Lab notes on reshaping a nanobody against the Nocardia acyl carrier protein

The most distinctive residue of this site is a serine at the start of a helix, the one that in acyl carrier proteins carries the phosphopantetheine arm. The target is the acyl carrier protein from Nocardia, possibly one domain of a longer chain, and the binder is a nanobody of 117 residues. Everything here is computed: a structure prediction model supplied both the structures and the judgments of better or worse, and no assay was run. Residues are numbered sequentially along each chain, not by an antibody scheme.

Target sequence: MTHNRIHTSSEVTDTVLRMFGTELDTEVRPHDAISDLSAIDSVKLMRLVTDLEDHYRISLDDDAVFTVTTVGDLIDLVSTTLDSQP
Starting nanobody: QVQLAESGGGLVQPGGSLRLSCSASGGINGFRLVGWYRQAPGKQRELVASIAMSAGGITNYADSVKGRFTISRDNVEKRVYLEMNNLKPEDTAVYYCNAIRGRREYWGQGTQVTVSS

Predicted starting complex, target first:
């Protein structure tokens, strides 16, 4: 389980939606603005970001994280970061 | 090396207001999470408020300060503020700025807030 190239955009989408949904106990969609999700707070958001980094063994660029607005933005950032790994 | 600078602490009467400010060398933009903790004598350090630097600035507050304290950020001035209103004696503590960049945590030196008649 170390092959970066087996992580498809669909798999990343499913994982992010599942992790957000589990943490927030609600259904989450890519179009959702993160700030509009019920039960969201700054601590939960940072836990979700950290958990994704741990799950994929990646480091998300801090400047890119700053620009994330929707759940889909985060999915895209994770996918792009995985594609950029040597 | 990142250094956090705090200001705005002091002595105030119950019901009064203070505004704390935190800045970082090199700017606040690269941080994921910025917040305020406090520690009263004989107590454990506790989170007061935090603000995520993404997703429009999502916040979190301790129950004891909700409705009285407001955390905010100013990207132009590159600062994070804690506006403290309706202060109570139990808010007396050393207040610390805390910031997270990547996985690394940074702390300020702390500023004393004393609420007393």
């Amino acid at each position: 389980m170390t092959h970066n190239r087996i992580h498809t955009s669909s798999e990343v989408t499913d994982t992010v939606l599942r992790m957000f949904g589990t943490e927030l106990d609600t259904e989450v969609r890519p179009h959702d603005a993160i700030s509009d999700l019920s039960a969201i707070d700054s601590v939960k958001l940072m836990r979700l970001v950290t958990d994704l980094e741990d799950h994929y063994r990646i480091s998300l660029d801090d400047d890119a994280v700053f620009t994330v607005t929707t759940v889909g933005d985060l999915i895209d950032l994770v996918s792009t970061t995985l594609d950029s790994q040597p | 090396q990142v250094q956090l600078a705090e200001s705005g602490g002091g002595l105030v009467q119950p019901g009064g207001s203070l505004r704390l400010s935190c800045s970082a060398s090199g700017g606040i933009n690269g941080f994921r999470l910025v917040g305020w903790y406090r520690q009263a004598p004989g107590k454990q350090r506790e989170l007061v408020a935090s603000i995520a630097m993404s997703a429009g600035g999502i916040t979190n507050y301790a129950d004891s300060v909700k409705g009285r304290f407001t955390i905010s950020r100013d990207n132009v001035e590159k600062r994070v503020y804690l506006e403290m209103n309706n202060l109570k004696p139990e808010d007396t503590a050393v207040y610390y700025c805390n910031a997270i960049r990547g996985r690394r945590e940074y702390w300020g030196q702390g500023t004393q807030v004393t609420v007393s008649s």

The serine is S42 of the target. Around it lie greasy side chains (I34, L45, M46, V49, V65, F66) and a rim of acids (E53, D54, D62, D63). In the starting model, the nanobody's S50 hydrogen-bonded to S42, while L33 and A52 rested against it. R32 formed salt bridges with E53 and D62, and R103 with E53 and D54. I58 lay against I34, S35, I40 and D41, and M53 against F66. Each step below was compared with the incumbent, meaning the best design so far.

The first step combined three mutations, L33N in CDR1, I58L in CDR2 and R103I in CDR3. Together they were predicted to be strongly deleterious, so the starting design stayed the incumbent. L33 had touched S42 and M46, I58 had covered the I34 to D41 patch, and R103 had paired with E53 and D54. The model settled on no reliable placement for the variant, so its new contacts cannot be read. Swapping a charged arginine for isoleucine beside two acids probably hurt, but the three effects cannot be separated.

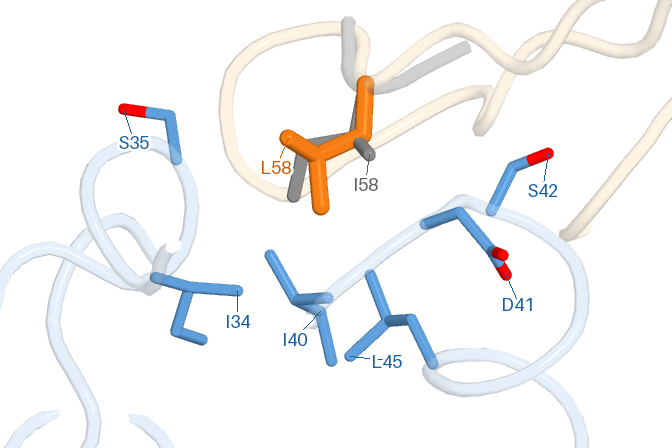
I58L, with the old side chain in gray, the new one in orange and target residues I34, S35, I40, D41, S42 and L45 in blue. Throughout, dashed lines are the polar contacts of just the one model drawn; the text follows the consensus of the predictions, so the two can differ.

Next came a single mutation in CDR1, G30R. It was predicted to improve binding, and the incumbent now carried R30. The glycine had only grazed D62 and D63 of the target, and the arginine was modelled near the same two residues, still with light contact. The likely reason is charge: a positive side chain now sat close to a pair of acids.

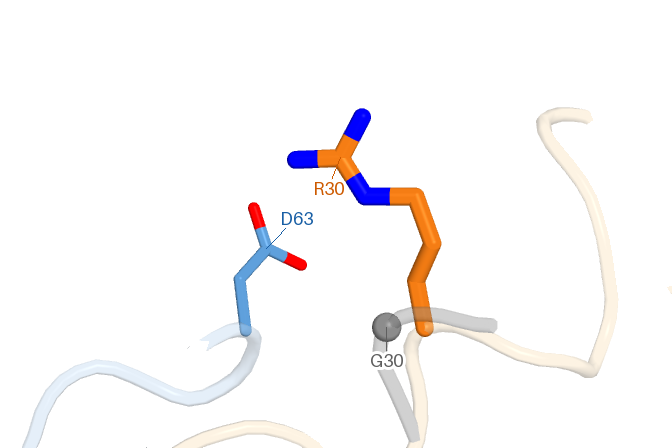
G30R beside target residue D63.

The following step was S54T in CDR2, one methyl group larger than before. The calculation strongly disfavored it, and S54 was kept. S54 had rested on V65 and F66; T54 made only glancing contact with L45, M46, V65, F66 and V68. Its neighbor A55 gained a backbone hydrogen bond with F66 but lost its contact with I34. These shifts may have contributed, though they do not clearly account for so large a drop.

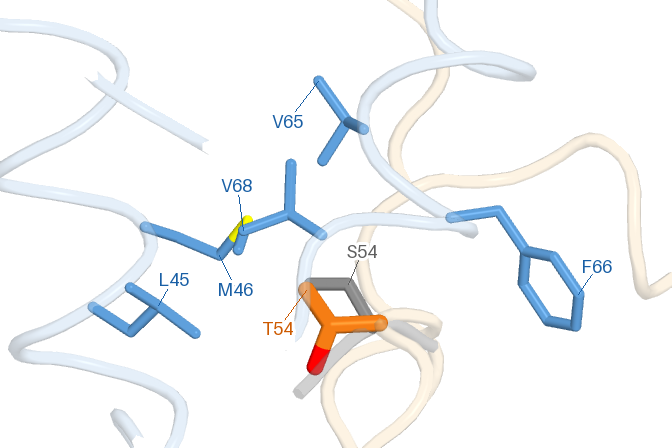
S54T near target residues L45, M46, V65, F66 and V68.

G56S, also in CDR2, was then tried alone. It was expected to reduce affinity greatly, and the incumbent stood. G56 had no lasting contact with the target, and the variant's pose was too uncertain to show what S56 would do. The contacts therefore do not explain the result. One possibility is that the loop itself tolerates a side chain poorly here.

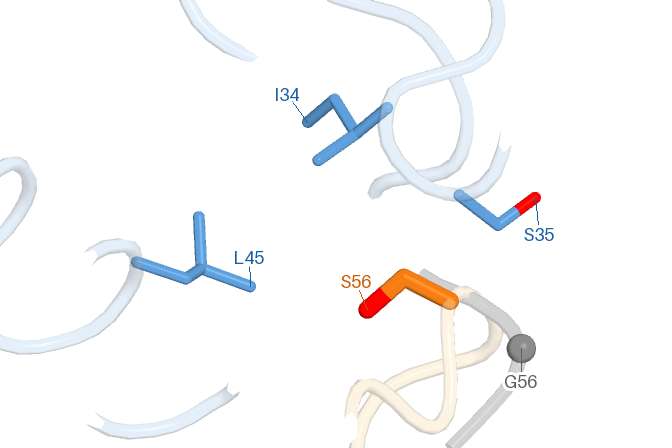
G56S near target residues I34, S35 and L45, with the variant laid onto the earlier design's pose.

G56S returned in the next step alongside N29S in CDR1 and M53R in CDR2. The trio was predicted to bind much more weakly and was not carried forward. N29 had brushed F66, M53 had lain against F66, and G56 had touched nothing steadily. No dependable pose emerged for the variant. G56S had already scored badly alone, so the share owed to the other two is unknown, although replacing a greasy methionine with a charged arginine at F66 looks unfavorable.

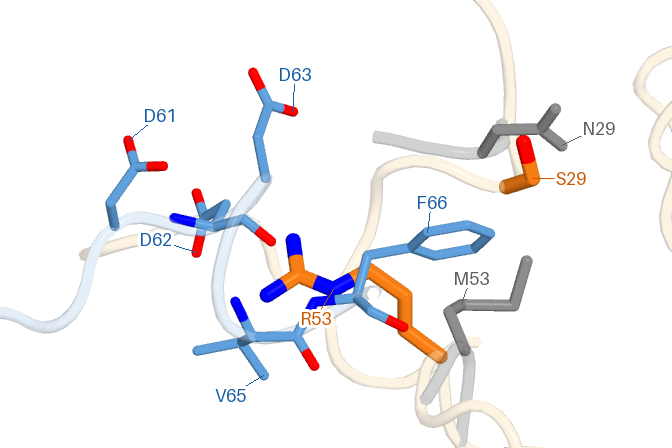
M53R and N29S near target residues D61, D62, D63, V65 and F66, with the variant laid onto the earlier design's pose.

Position 54 came up again with S54V. This mutation was predicted to impair binding, and serine stayed in the incumbent. V54 moved its contact to L45, giving up the hold S54 had on V65 and F66, and A55 again lost I34. Valine is greasy like its surroundings, so the drop was probably not about polarity alone; the lost contacts are a plausible cause.

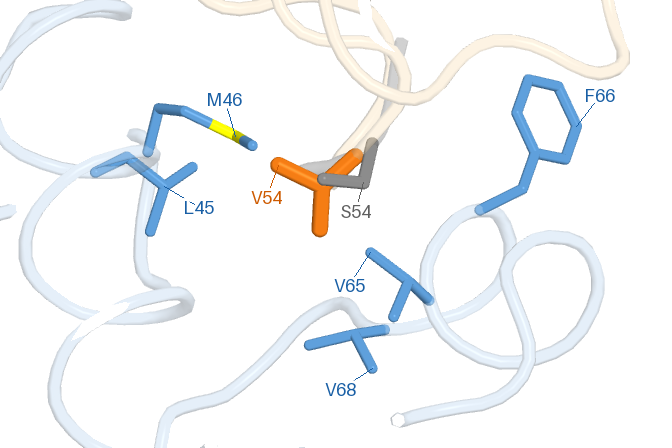
S54V near target residues L45, M46, V65, F66 and V68.

The next step joined L33F in CDR1 with A52M and S54T in CDR2. The combination was predicted to be beneficial and became the incumbent, which now carried R30, F33, M52 and T54. F33 kept the contacts of L33 with S42 and M46. M52 reached further than A52, touching L45, M46 and V49 as well as S42. T54 only grazed L45, V65, F66 and V68. Elsewhere, I100 came to rest on M46 and R103 on T50, while A55 exchanged its I34 contact for a backbone hydrogen bond with F66. The larger greasy surface is a reasonable explanation, but the gain belongs to the set. S54T had looked poor by itself, so its value seems to depend on its companions.

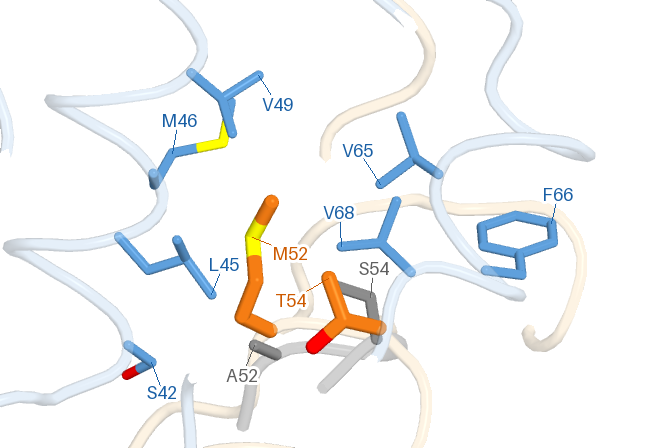
A52M and S54T near target residues S42, L45, M46, V49, V65, F66 and V68.

Against this new incumbent, three CDR2 mutations were made together, S50N/M53V/T59A. They were strongly disfavored by the calculation, and none was retained. S50 had met S42 through both its backbone and its side chain; N50 kept only the side-chain hydrogen bond. V53 still touched F66, but A59 lost the backbone hydrogen bond that T59 had shared with S42. R30 also lost its salt bridge with D63, and R32 its contacts with M46 and D62. Weaker hydrogen bonding around S42 may be part of the cause, with no single mutation identified.

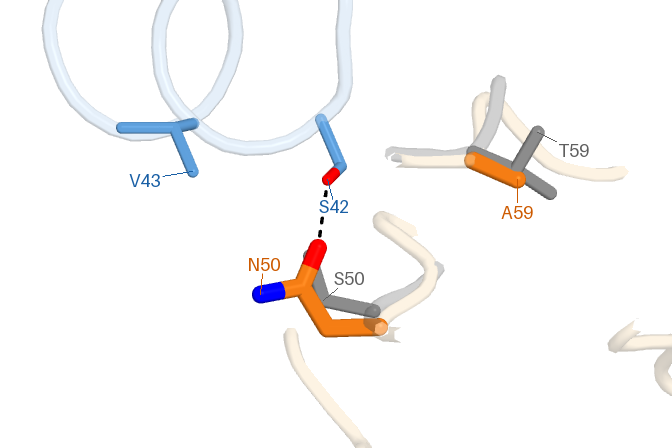
S50N and T59A near target residues S42 and V43.

T54G followed, stripping the side chain from position 54. It was predicted to bind more weakly than the incumbent, which kept its threonine. G54 still grazed V65 and F66 but no longer reached L45 or V68. A55 regained I34 yet lost its backbone hydrogen bond with F66, and R103 came away from T50. In this background, the small contribution of the threonine side chain seems to have been worth having.

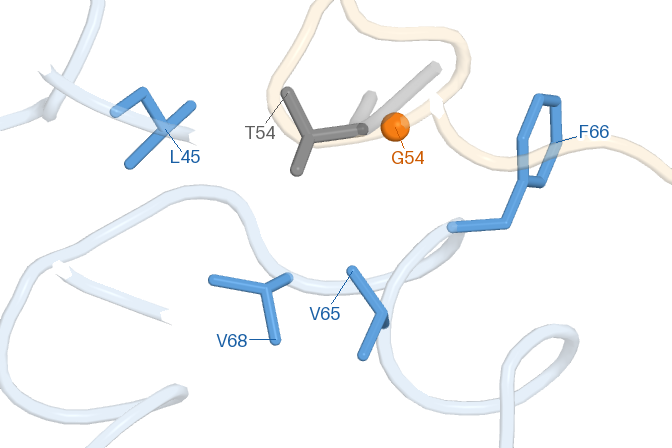
T54G near target residues L45, V65, F66 and V68.

In CDR3, the mutation R103D reversed a charge. It was expected to reduce affinity, and R103 remained. The arginine had lain on T50 and formed salt bridges with E53 and D54; the aspartate kept no lasting contact with the target. Like charges repel, so an acid facing two acids is the probable problem.

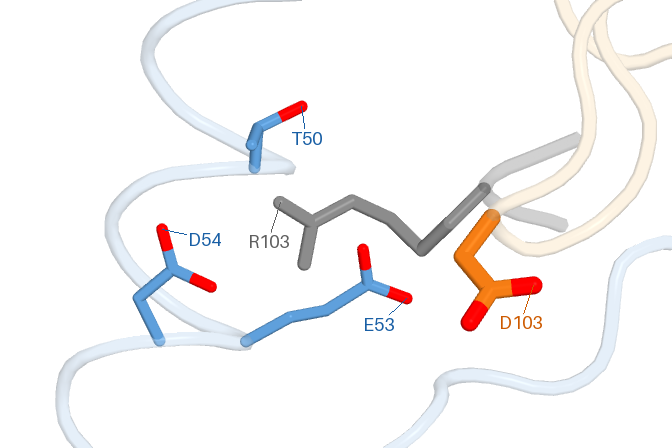
R103D near target residues T50, E53 and D54.

R30G/M52A/I58L then undid two mutations the incumbent had gained and altered a third position. The set was predicted to be severely deleterious and was dropped. In the incumbent, R30 bridged to D63, M52 covered S42, L45, M46 and V49, and I58 covered I34, S35, I40 and D41. The variant's placement was too unsure to compare. Losing both a positive charge and a large greasy side chain would fit the result, but the parts were not tested separately.

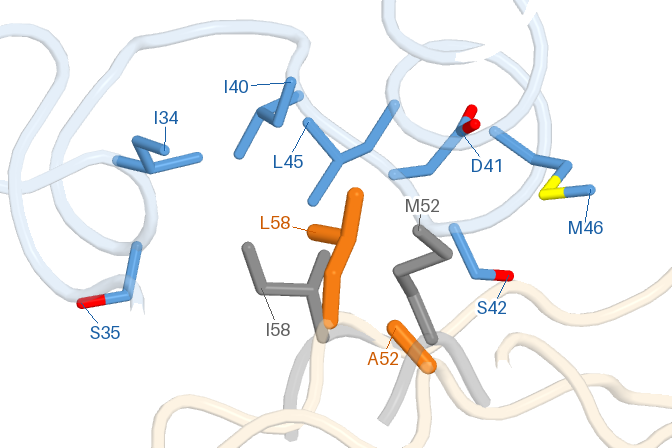
I58L and M52A near target residues I34, S35, I40, D41, S42, L45 and M46, with the variant laid onto the earlier design's pose.

F33W asked whether a still larger aromatic would suit CDR1. It was disfavored by the calculation, and phenylalanine stayed. W33 kept S42 and M46 and even added V43, but R103 lost its contact with T50. More contact at one position did not mean a better prediction; the extra bulk may have disturbed its surroundings.

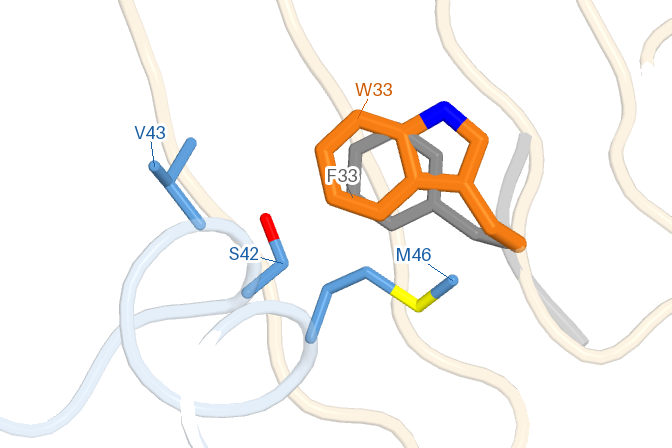
F33W near target residues S42, V43 and M46.

The next set was R30K in CDR1 with S50Y and T54A in CDR2. It was predicted to impair binding badly, leaving the incumbent unchanged. R30 had bridged to D63, S50 had hydrogen-bonded to S42, and T54 had skimmed L45, V65, F66 and V68. With no trustworthy pose for the variant, the new contacts are unknown. Tyrosine is far bulkier than the serine it replaced next to S42, which makes it a suspect but not a proven cause.

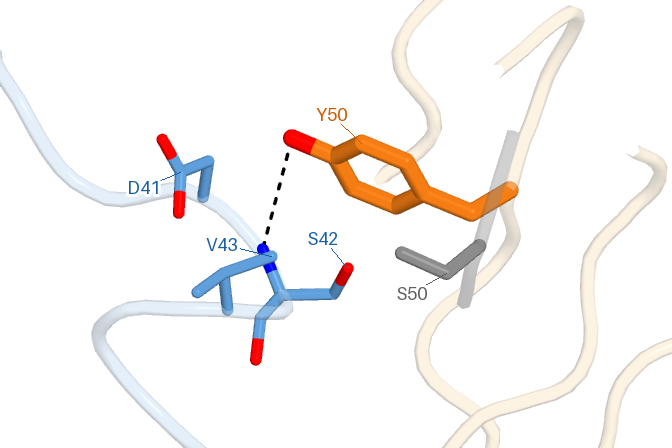
S50Y near target residues D41, S42 and V43.

R30V/T54I/T59N came next. The trio was predicted to bind more weakly, and the incumbent held. V30 only grazed D62 and F66, without the salt bridge to D63. I54 made fuller contact with I34, L45, V65 and V68, and N59 preserved the backbone hydrogen bond with S42. Meanwhile R32 lost D62, A55 its bond with F66, and I58 its contact with I34. Removing the charge at position 30 probably cost something that the added greasy contact did not repay.

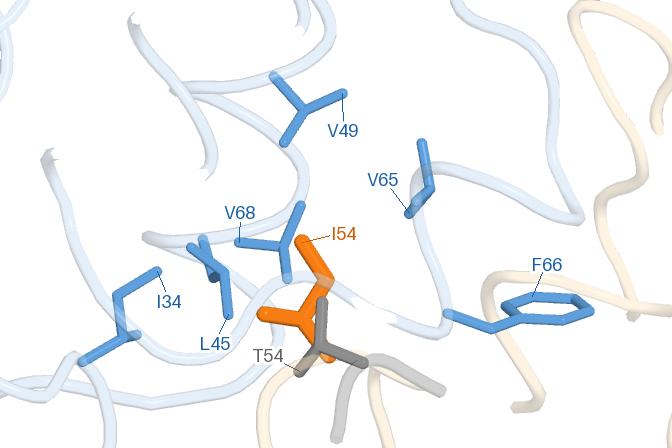
T54I near target residues I34, L45, V49, V65, F66 and V68.

R32K in CDR1 was then paired with M52I and A55W in CDR2. This set was expected to reduce affinity sharply, and it was rejected. R32 had bridged to E53 and D62 and hydrogen-bonded to the backbone of L60; K32 kept only the bridge to D62 and the contact with M46. I52 lost V49. W55 touched I34, L45, V49, V65 and V68, but gave up the paired backbone hydrogen bonds that A55 had made with F66 and V68. Lost polar contacts plausibly outweighed the tryptophan's added surface, although the blame cannot be divided.

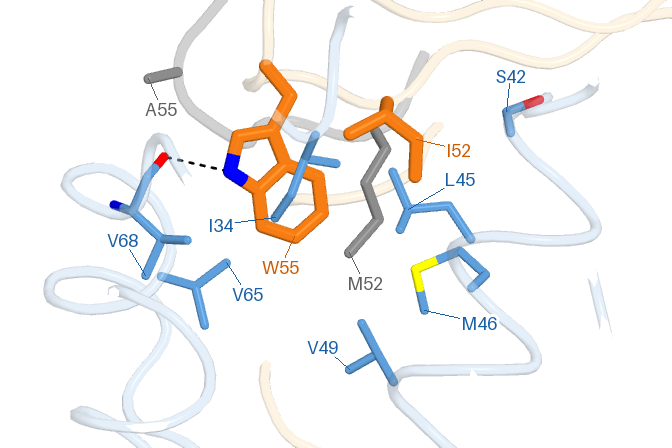
A55W and M52I near target residues I34, S42, L45, M46, V49, V65 and V68.

M52V tested position 52 alone. It was predicted to be strongly deleterious, so methionine was retained. V52 still lay on S42, L45 and M46 but no longer reached V49. R32 also lost its contact with D62, and R103 lost both T50 and its salt bridge with E53. The shorter side chain probably fills this greasy patch less well.

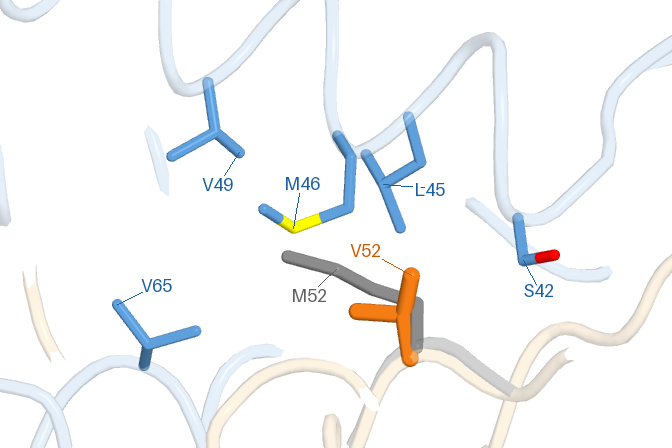
M52V near target residues S42, L45, M46, V49 and V65.

R30K, seen earlier in a group, was now made alone. It was predicted to be neutral, about level with the incumbent, and arginine was kept. The salt bridge from R30 to D63 disappeared, and K30 only brushed D62, D63 and F66. Since lysine is also positive, general attraction to the nearby acids may matter more here than one particular bridge.

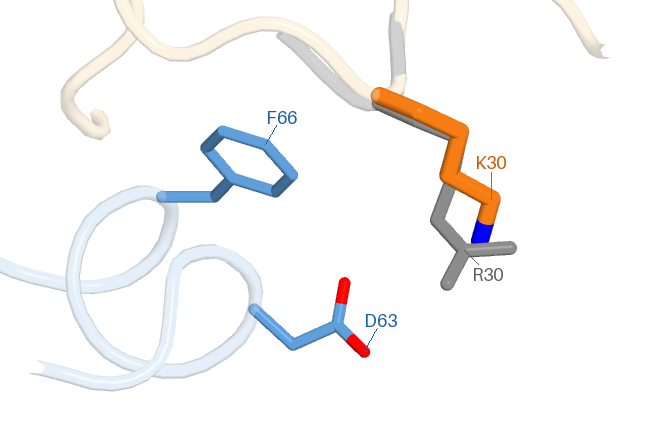
R30K near target residues D63 and F66.

R30L/T59V/R101M spanned CDR1, CDR2 and CDR3. It was heavily disfavored by the calculation and not adopted. L30 grazed D62 without the former bridge to D63, V59 kept its backbone hydrogen bond with S42, and M101 touched D62 as lightly as R101 had. R103 also lost T50. Two positive charges were removed near an acidic rim, which is the likeliest general reason, though T59V may have contributed.

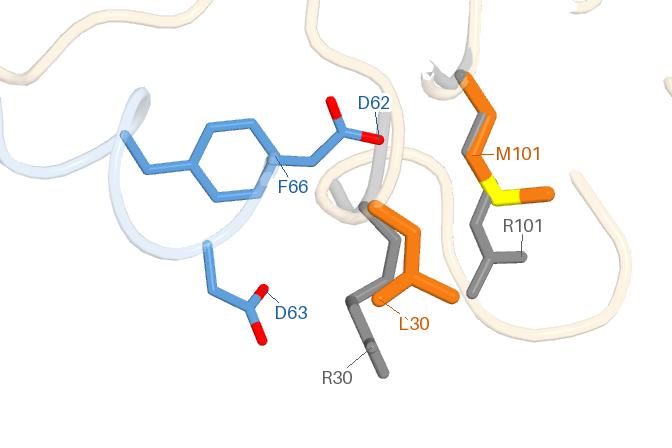
R30L and R101M near target residues D62, D63 and F66.

Another set placed R30W in CDR1 with M53L and A55Y in CDR2. It was predicted to bind far more weakly, and the incumbent was left as it was. R30 had bridged to D63, M53 had lain on F66, and A55 had shared backbone hydrogen bonds with F66 and V68 while touching T67 and T69. The variant had no well-defined pose. Loss of the positive charge and a bulky tyrosine in place of a small alanine are both reasonable suspects.

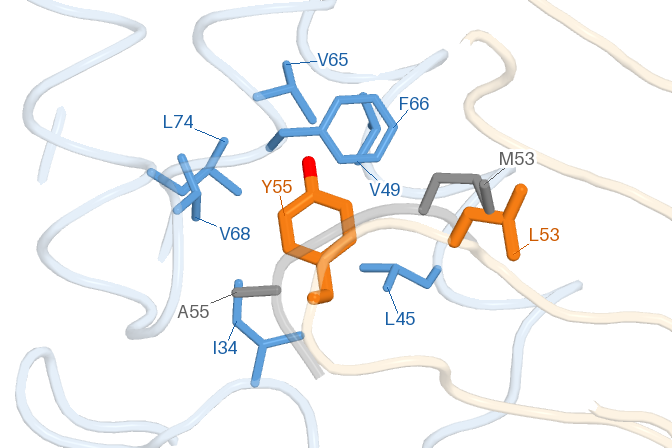
A55Y and M53L near target residues I34, L45, V49, V65, F66, V68 and L74.

With the steps complete, the best design was the incumbent carrying G30R, L33F, A52M and S54T. It was predicted to bind much more tightly than the starting nanobody, with a confidently modelled interface.

Final nanobody: QVQLAESGGGLVQPGGSLRLSCSASGGINRFRFVGWYRQAPGKQRELVASIMMTAGGITNYADSVKGRFTISRDNVEKRVYLEMNNLKPEDTAVYYCNAIRGRREYWGQGTQVTVSS

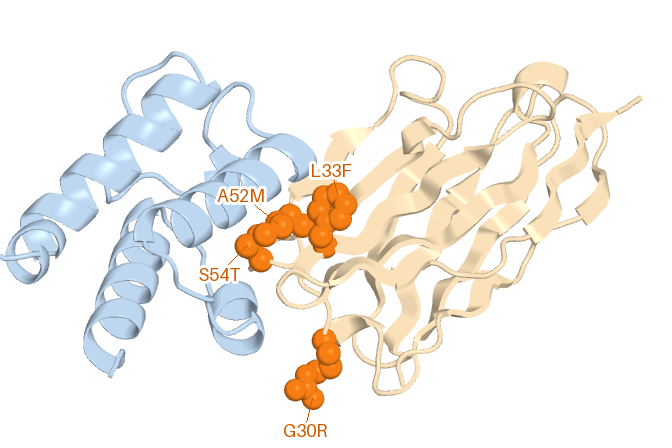
The whole final complex, with the target in pale blue, the nanobody in pale orange and the side chains that differ from the start as orange spheres.

The predictions favor a binder that meets this target in two ways: greasy side chains against the patch beside S42, and positive ones against the acids around it. At position 52, a long, flexible methionine covering S42, L45, M46 and V49 is preferred; valine alone was much worse, and sets containing alanine or isoleucine also fell. Position 33 favors phenylalanine over tryptophan, while its advantage over leucine was seen only within a set.

Position 30 favors a positive charge near D62 and D63, with arginine and lysine about equal. Position 103 favors arginine facing E53 and D54, and an acid there is best avoided. R32 makes several polar contacts and seems worth keeping, although its only replacement, lysine, was tested in company.

S50, T59 and A55 supply hydrogen bonds to S42, F66 and V68. Keeping them small is the cautious choice, since every set that changed S50 or A55 did poorly, as did those that changed T59, but none of the three was tested alone. The same caution covers I58 and M53, which supply greasy contact with the I34 to D41 patch and with F66. G56 is best left as glycine, for reasons the contacts do not show. Position 54 depends on context: serine was preferred to threonine beside L33 and A52, whereas threonine was part of the favored set with F33 and M52, where glycine was worse. The wider lesson is that added contact is not enough by itself, as F33W showed; a larger side chain has to fit without costing the hydrogen bonds and salt bridges around it.